# Antibody contacts with an archaeal Sm domain-containing protein

The starting design is an antibody Fv that sits across strands and helices of an Sm domain-containing protein from unclassified Candidatus Bathyarchaeota. Its heavy chain (HC) makes most of the contacts, with the light chain (LC) at one edge. All structures and binding changes described here come from computation, and none is a laboratory measurement.

Target sequence: MLRLAAVAGRRFFEELGQLINKTVQVEDSEGKVLEGVLLGYDANSMSICLGDVKGEKGTKVHRVFVYGSTIARISASERPFNLEGLAERLERVFPNMVRLYADAGIIVVMDKIRVNESGIVEGSGPAADRVRDIYERFISETA

Starting design: VH: QVQLVQSGAEVKKPGSSVKVSCKASGGTFNVDPIHWVRQAPGQGLEWIGRILLPFDDTNYNQKFKGRATITADKSTSTAYMELSSLRSEDTAVYYCARVVQKWEYSTAYWGQGTLVTVSS VL: QIQLTQSPSSLSASVGDRVTITCSASSSDIRIYWYQQKPGKAPKAWIYYTNKLQSGVPSRFSGSGSGTDYTLTISSLQPEDFATYYCQQHFERPSTFGGGTKVEIK

This is the structural model for those sequences.
């Protein structure tokens, strides 16, 4: 049950949740480091599920579950994609033509150009070319 | 001016299905998503799902577990919500809403509501 | 799923009173929408993006908030303001509403 006054710690889980499907490094209490894709976590135990983990001697492990009591730190070099920042940039060039659907992870420009973290998904022509230029500049400035 | 006109009230038996229509006029049908929301008597608002019309992309509240189906007919500017396997607790007023979500501005235009009564 | 908890569930107030309605979210830094609903009517969009008034909404209404705590405030309650107010989020699926706050005449 969530207490109204107890929501102060939710930023921790919001930041951790943004790392889902990103590569992370997990250091255990003995100093051993695992690297894999964060697939999920259990907020009660702080246990996590990693995918495609690089194991000992170069072995590849499909899934590794790490018990929270053994985790010393979780690190990530990849930043979550700033979809809001991109939408703001696009709005400056295409005023009143930008729609952000955060729940779907997409931006729509001029009601026909669809953009996500990977770039333009749908749309072509001069406006789409300009959107692509803005996207490419945005990712180079934030890389 | 944007108007959403919904189909009339319906009385249904448990286990049957209902399909509520929502006809849009005075605006762009293929631009803004159409949302469906219900309100049981004396209760609050409950989101059912939405369709992103430019892409026909649907998203549903998991509570309905495949009982809800949202579709649209662009040639008639009409959205539909079908709810199957009806139960008495599905008795509610069902609303459609056209939701504008632009970077600097958002609003919602609501239909008048459709009362669906489910009784034995 | 983001849970929105409104408080109070109802309140009684007199014309001229300052009224504050809260909406607490289970996730931080989201955008909140507010709707006004009168009996037998569909909801009306009232406040969007936490603090921006819809066209035609009187300036006695304001919205504010950040983190997990959001408010709708009526600086001087008028007879036409007696209604139920709902908060909503579209940040994460499914979209969710608060339970509503009924503002009644004392």
């Amino acid at each position: 049950m969530l207490r109204l006054a107890a929501v102060a710690g939710r930023r921790f889980f919001e930041e951790l949740g943004q790392l889902i499907n990103k590569t992370v490094q997990v250091e255990d209490s003995e100093g051993k480091v695992l690297e894999g894709v964060l697939l999920g976590y259990d907020a009660n135990s702080m246990s996590i599920c990693l995918g495609d983990v690089k194991g000992e001697k170069g072995t590849k492990v499909h899934r590794v579950f790490v018990y929270g009591s053994t985790i010393a730190r979780i690190s990530a070099s990849e930043r979550p994609f700033n979809l809001e920042g991109l939408a703001e940039r696009l709005e400056r060039v295409f005023p009143n033509m930008v729609r952000l659907y955060a729940d779907a992870g997409i931006i729509v420009v001029m009601d026909k150009i669809r953009v996500n973290e990977s770039g333009i998904v749908e749309g072509s022509g001069p406006a789409a070319d300009r959107v692509r230029d803005i996207y490419e500049r945005f990712i180079s400035e934030t890389a | 001016q944007v108007q959403l006109v919904q189909s009339g009230a319906e009385v249904k038996k448990p286990g049957s299905s209902v399909k509520v229509s929502c006809k849009a006029s005075g605006g762009t049908f293929n631009v803004d998503p159409i949302h469906w929301v219900r309100q049981a008597p004396g209760q609050g608002l409950e989101w059912i799902g939405r369709i992103l019309l430019p892409f026909d992309d649907t998203n549903y509240n998991q509570k309905f577990k495949g009982r809800a189906t949202i579709t649209a007919d662009k040639s008639t500017s009409t959205a539909y919500m079908e709810l199957s396997s009806l139960r008495s607790e599905d008795t509610a007023v069902y609303y459609c809403a056209r939701v504008v979500q632009k970077w600097e501005y958002s609003t919602a235009y609501w239909g008048q509501g459709t009362l669906v009564t489910v009784s034995s | 799923q983001i849970q929105l908890t409104q408080s109070p569930s109802s309140l009684s107030a007199s014309v001229g009173d300052r009224v504050t309605i809260t909406c607490s979210a289970s996730s931080s830094d989201i955008r909140i929408y507010w709707y006004q609903q009168k009996p037998g009517k569909a909801p009306k969009a009232w406040i969007y993006y936490t603090n921006k008034l819809q066209s035609g909404v009187p300036s006695r209404f304001s919205g504010s908030g950040s983190g997990t705590d959001y408010t709708l405030t009526i600086s001087s309650l008028q007879p036409e303001d007696f209604a139920t107010y709902y908060c909503q989020q579209h940040f994460e699926r499914p979209s969710t509403f608060g339970g509503g706050t009924k503002v009644e005449i004392k």

Residues are numbered sequentially along each chain, without an antibody numbering scheme. HC P33, L52 and Q101 gather around target Y101. Salt bridges join HC D32 to target R99 and HC R50 to target D103, whose backbone also hydrogen-bonds with LC R93. HC V31 rests against target D111, and HC F55 against target V108, R114 and E122. In CDR-H3, HC K102 reaches the target loop at N96, while HC W103 lies along the target helix spanning E84 to E91.

## CDR-L3 and CDR-H2

The first mutant, LC F91Y in CDR-L3, is predicted to be harmless, with binding about level with the start. Both rings only graze target A102 and D103, so the added hydroxyl seems to have little to act on. The substitution is not kept.

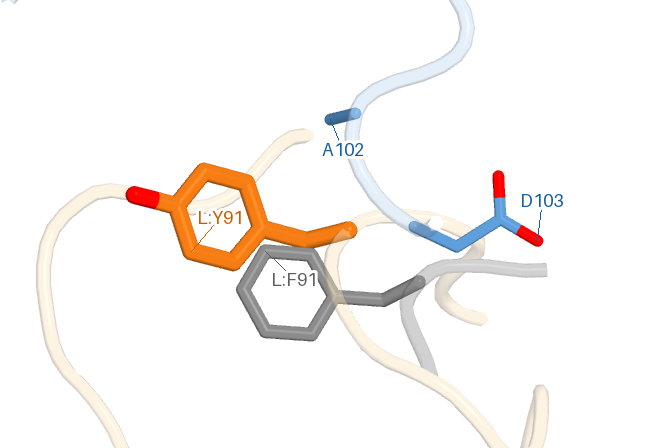
LC F91Y near target A102 and D103, with the old side chain in gray, the new one in orange and target residues in blue. These views use one predicted model apiece and draw its polar contacts as dashes; the description keeps to bonds found in a majority of the models.

With HC F55Y in CDR-H2, predicted affinity falls sharply. Phenylalanine lies against target V108, R114 and E122, but the mutant cannot be placed reliably on the target. Burying a hydroxyl without a partner is costly and may be the cause, though there are no dependable new contacts to check. The starting design stays in place.

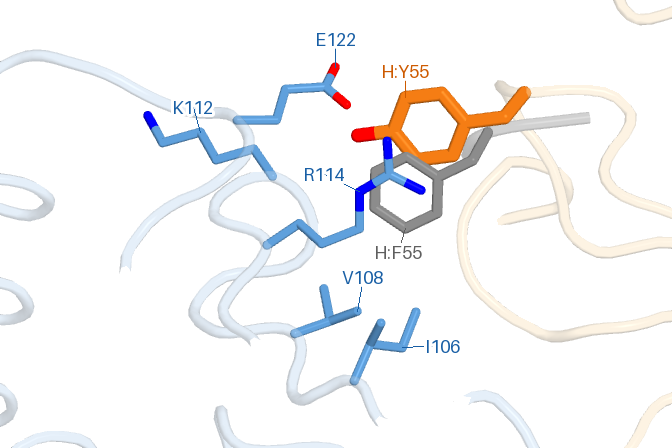
HC F55Y laid onto the earlier design's pose, with target I106, V108, K112, R114 and E122.

LC H90M in CDR-L3 is predicted to be helpful, and this mutant becomes the best design so far. Histidine and methionine each make only marginal contact with target D103, and elsewhere HC W103 loses its contact with target L100. The contacts do not explain the gain.

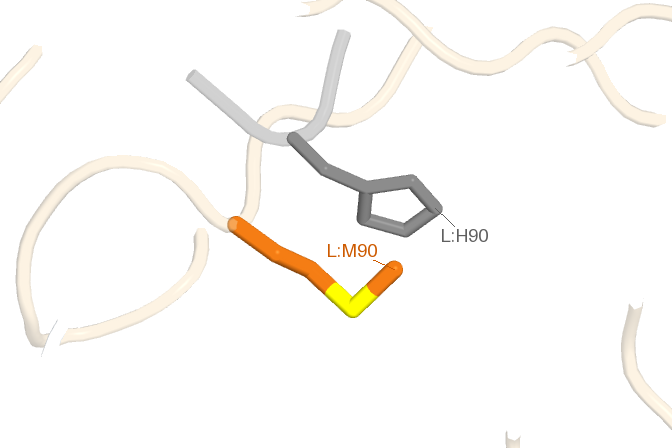
LC H90M, with no target residue near enough to be drawn.

Adding HC L52M in CDR-H2 greatly decreases predicted affinity, so leucine stays. Leucine sits against the ring of target Y101, whereas the methionine mutant has no trustworthy modelled position. Both side chains are hydrophobic, which suggests that shape matters: a compact, branched chain may fit the ring better than a longer, flexible one.

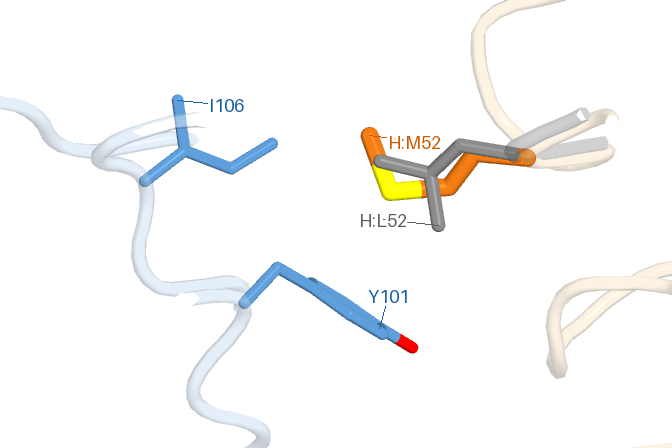
HC L52M beside target Y101 and I106.

LC F91Y, now made next to LC M90, leaves predicted affinity about the same and is set aside. Either residue forms a hydrogen bond between its backbone and that of target D103. Tyrosine adds contact with target A102, to no evident benefit.

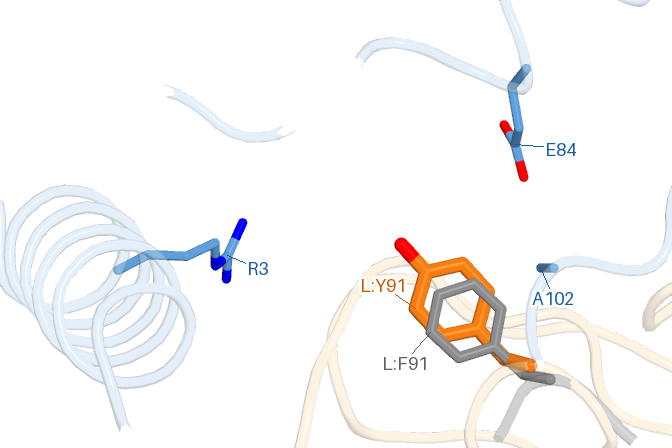
LC F91Y with target R3, E84 and A102.

## CDR-H2 and the target's strands

Predicted affinity rises with HC P54I, which joins LC H90M in the best design so far. Proline has no consistent contact with the target. Isoleucine meets target V108 and R114, and its backbone hydrogen-bonds to R114.

Other contacts shift too. HC V31 gains contact with target R99 and a backbone hydrogen bond to target Y101, while HC F55 loses target E122 and gains target I106. Proline restricts the backbone and lacks an amide hydrogen, so the benefit may come from a freer loop as well as from added hydrophobic surface.

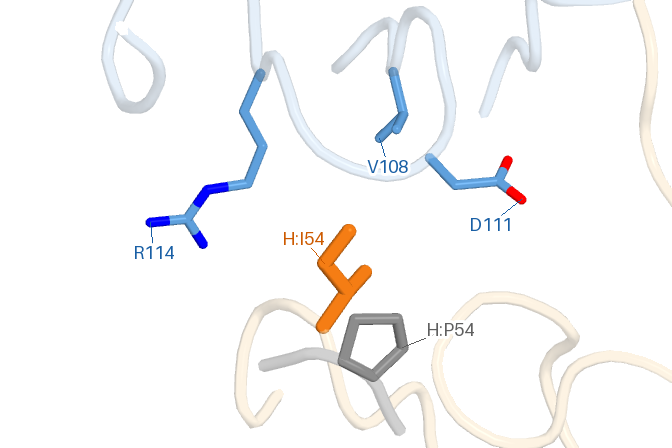
HC P54I with target V108, D111 and R114, the old binder laid onto the new pose.

At the neighboring position, HC F55I increases predicted affinity and is carried forward. Phenylalanine at this stage touches target Y101, I106, V108 and R114. Isoleucine keeps only I106, and HC P33 also loses contact with target Y101. A design can therefore improve while touching less. Taken with the earlier tyrosine mutant, this suggests that a compact aliphatic group suits the patch better than a ring.

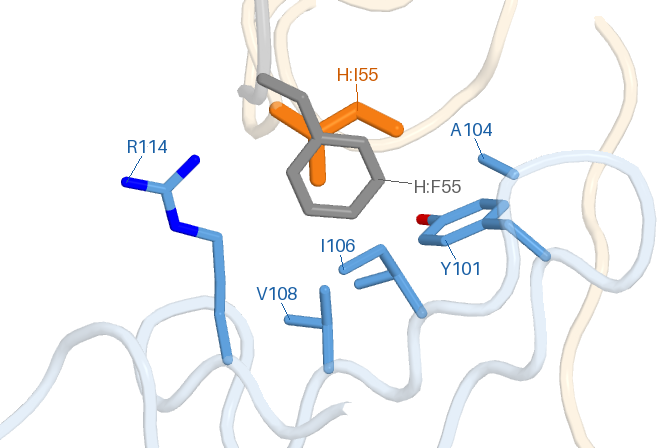
HC F55I among target Y101, A104, I106, V108 and R114.

## Around the target's helices

On this new CDR-H2 background, LC F91Y is predicted to be harmless but brings no gain, and phenylalanine stays. Tyrosine touches target A102 and lacks the backbone hydrogen bond that phenylalanine makes with target D103. The exchange appears to matter little.

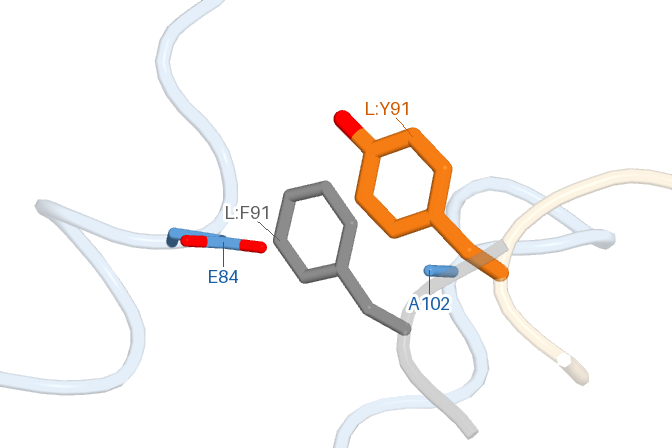
LC F91Y near target E84 and A102.

HC W103Y in CDR-H3 leaves predicted affinity essentially unchanged and is not adopted. Tryptophan spreads over target E84, A87, E88 and E91 in the helix and V98 and L100 in the strand. Tyrosine loses E84 and L100 but retains the rest, including the main-chain hydrogen bond with target V98. The full indole ring seems dispensable.

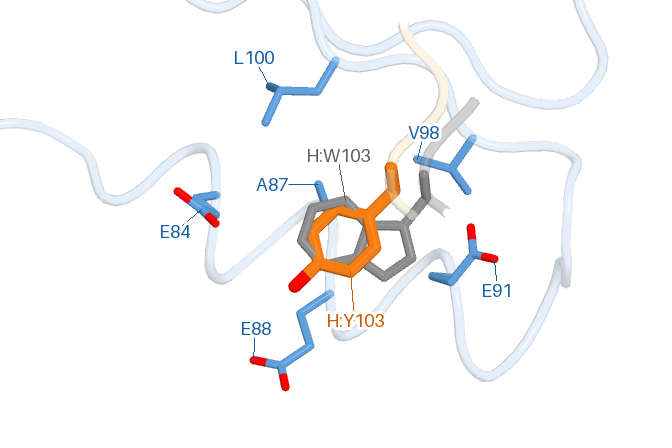
HC W103Y against target E84, A87, E88, E91, V98 and L100.

Predicted affinity holds steady with HC R50K in CDR-H2, and arginine is retained. Lysine preserves the salt bridge to target D103, so either positive side chain appears to serve. Target D103 also gains a salt bridge with LC R93 but comes close to the like-charged HC D57, and these effects may offset each other.

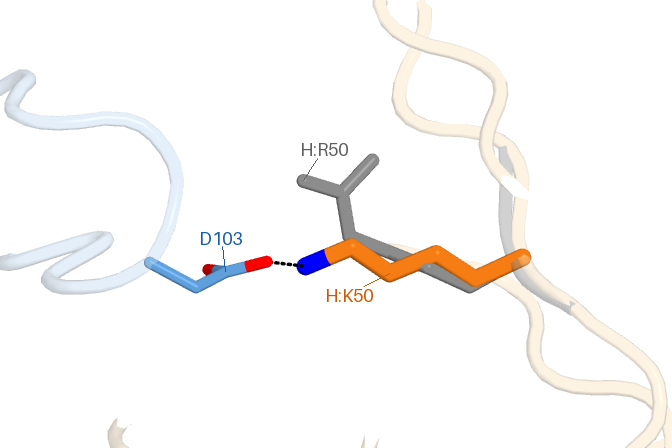
HC R50K and target D103, the old binder laid onto the new pose.

HC W103L is predicted to be harmless, without displacing the best design so far. Leucine keeps the main-chain bond with target V98 and every tryptophan contact except target E84. Elsewhere, HC P33 regains target Y101 and LC R93 forms a salt bridge with target D103. Since tryptophan, tyrosine and leucine fare alike, backbone pairing and some hydrophobic bulk are probably enough here.

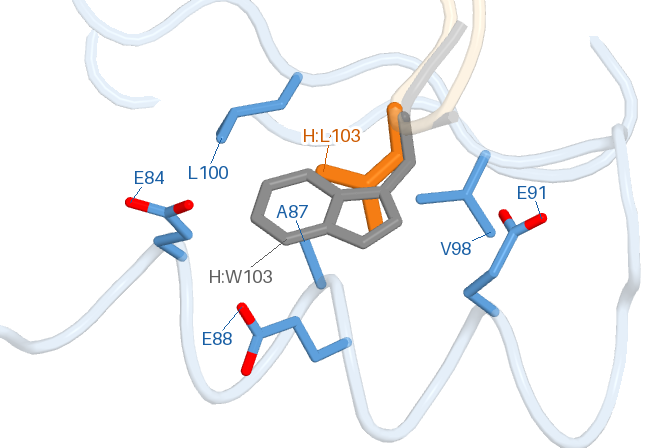
HC W103L against target E84, A87, E88, E91, V98 and L100.

## The target loop at D111

HC V31W in CDR-H1 is predicted to be very harmful and is dropped. Like valine, tryptophan contacts target R99 and D111 and makes a backbone hydrogen bond to target Y101, so the contacts do not account for the loss. One possibility is that the much larger side chain crowds the site.

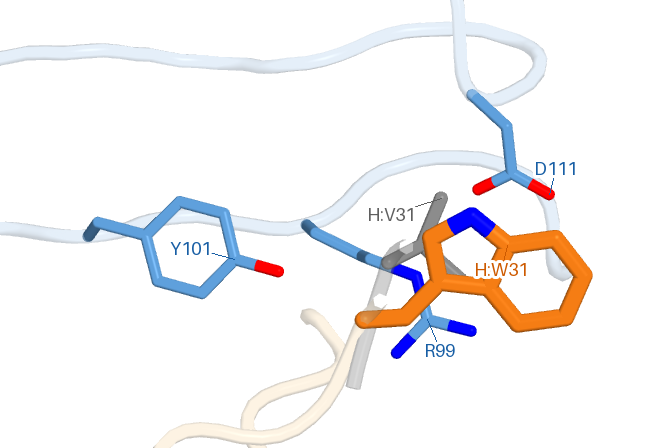
HC V31W with target R99, Y101 and D111.

Predicted affinity falls steeply with HC I54W in CDR-H2, so isoleucine stays. In the best design so far, it rests against target D111 and hydrogen-bonds through its backbone to target R114. Tryptophan touches target V108 and D111, and HC P33 regains target Y101, but the bond to R114 is gone. Of proline, isoleucine and tryptophan, only isoleucine makes that bond, suggesting that this position needs a residue that lets the backbone settle close to the strand.

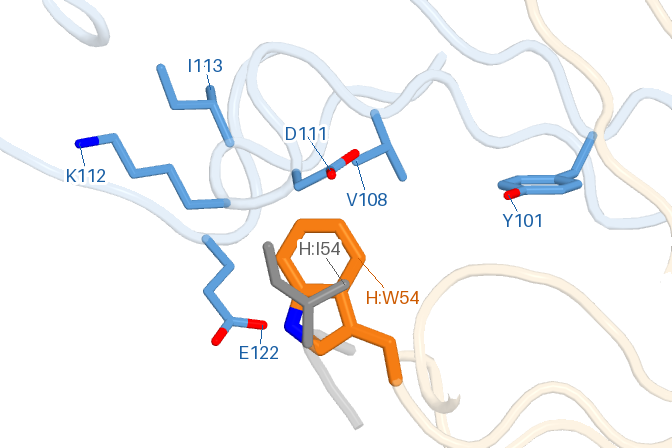
HC I54W among target Y101, V108, D111, K112, I113 and E122.

## The light chain loops and CDR-H3

LC F91I makes no appreciable difference to predicted affinity and is not kept. Isoleucine forms the same backbone-to-backbone hydrogen bond with target D103 as phenylalanine. With aromatic and aliphatic residues performing alike, the choice among them seems unimportant at this position.

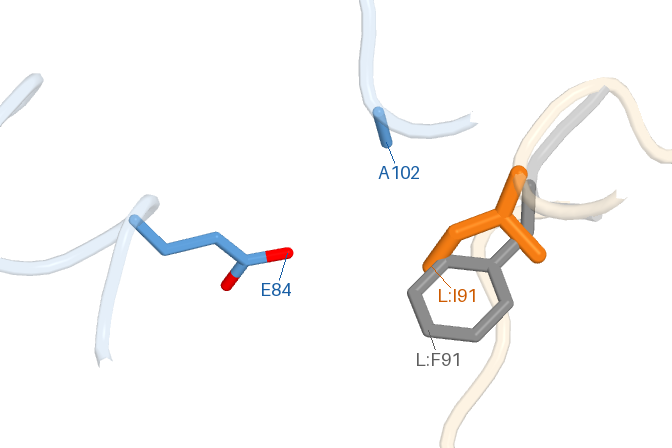
LC F91I near target E84 and A102, the old binder laid onto the new pose.

HC K102V in CDR-H3 causes a large decrease in predicted affinity, and lysine is retained. Lysine lies against target R99, despite their like charges, and hydrogen-bonds to the backbone of target N96. Valine still touches R99 and removes the repulsion, but its short, nonpolar side chain cannot make the bond. That bond is probably worth more than the repulsion costs.

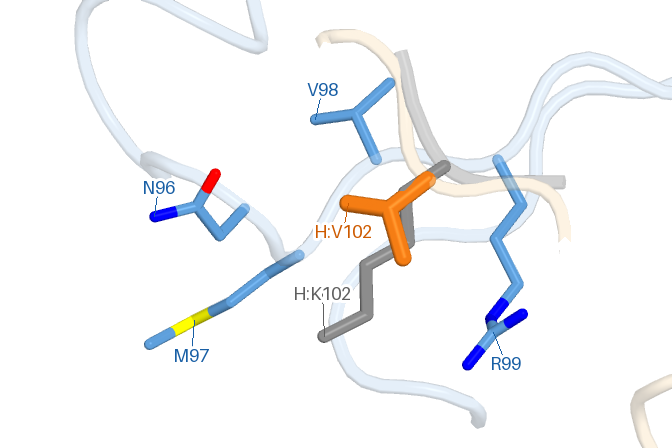
HC K102V beside target N96, M97, V98 and R99.

LC R31K in CDR-L1 is predicted to be harmless, with no advantage, and is left out. Both residues just brush target E84, and the substitution preserves the positive charge at this peripheral contact.

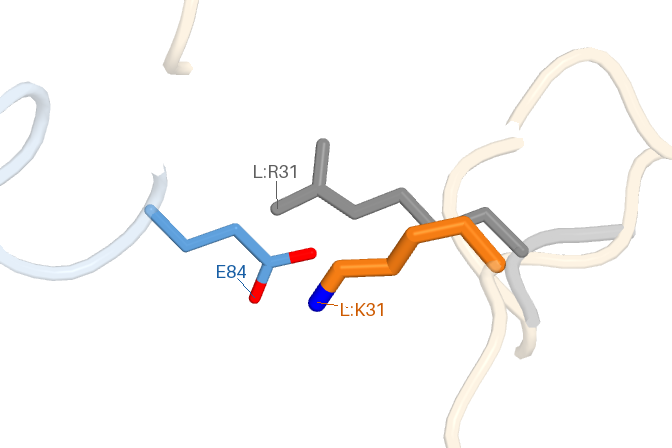
LC R31K near target E84.

## The interface as a whole

The best design overall combines LC H90M with HC P54I/F55I. Its predicted affinity is far higher than that of the starting design, and its interface is modelled with moderate confidence.

Final design: VH: QVQLVQSGAEVKKPGSSVKVSCKASGGTFNVDPIHWVRQAPGQGLEWIGRILLIIDDTNYNQKFKGRATITADKSTSTAYMELSSLRSEDTAVYYCARVVQKWEYSTAYWGQGTLVTVSS VL: QIQLTQSPSSLSASVGDRVTITCSASSSDIRIYWYQQKPGKAPKAWIYYTNKLQSGVPSRFSGSGSGTDYTLTISSLQPEDFATYYCQQMFERPSTFGGGTKVEIK

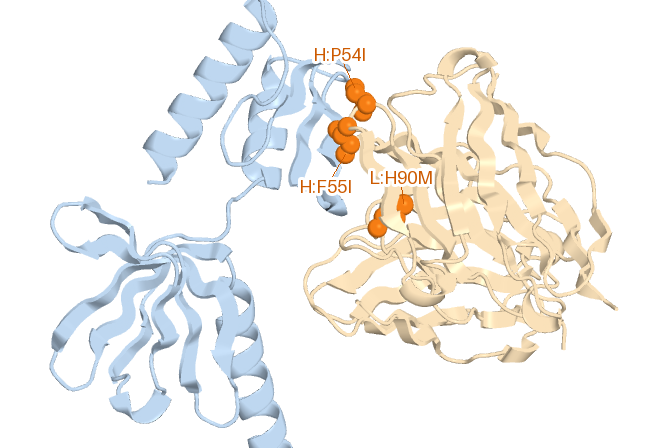
The final complex, with the target in pale blue, the binder in pale orange and the side chains changed by LC H90M and HC P54I/F55I as orange spheres.

Against this target's strands, the predictions favor medium-sized, branched hydrophobic residues in CDR-H2: HC L52 on target Y101, HC I55 on target I106, and HC I54 beside target D111 with its backbone bonded to target R114. They also favor a compact HC V31 and, for reasons the contacts do not reveal, methionine over histidine at LC 90.

Around these residues, the favored design keeps polar links. HC K102 supplies a long hydrogen-bond donor for the backbone of target N96, and either arginine or lysine at HC 50 pairs with target D103. HC D32 pairs with target R99, although no mutant tests it. HC 103 covers the target helix and bonds to the backbone of target V98 whether it is tryptophan, tyrosine or leucine, and LC 91 and LC 31 tolerate the substitutions tried.

The predictions argue against tryptophan at HC 31 or 54, methionine at HC 52, tyrosine at HC 55 and valine at HC 102. Overall, they favor side chains that fit and preserve the heavy chain's hydrogen bonds over those that simply touch more of the target.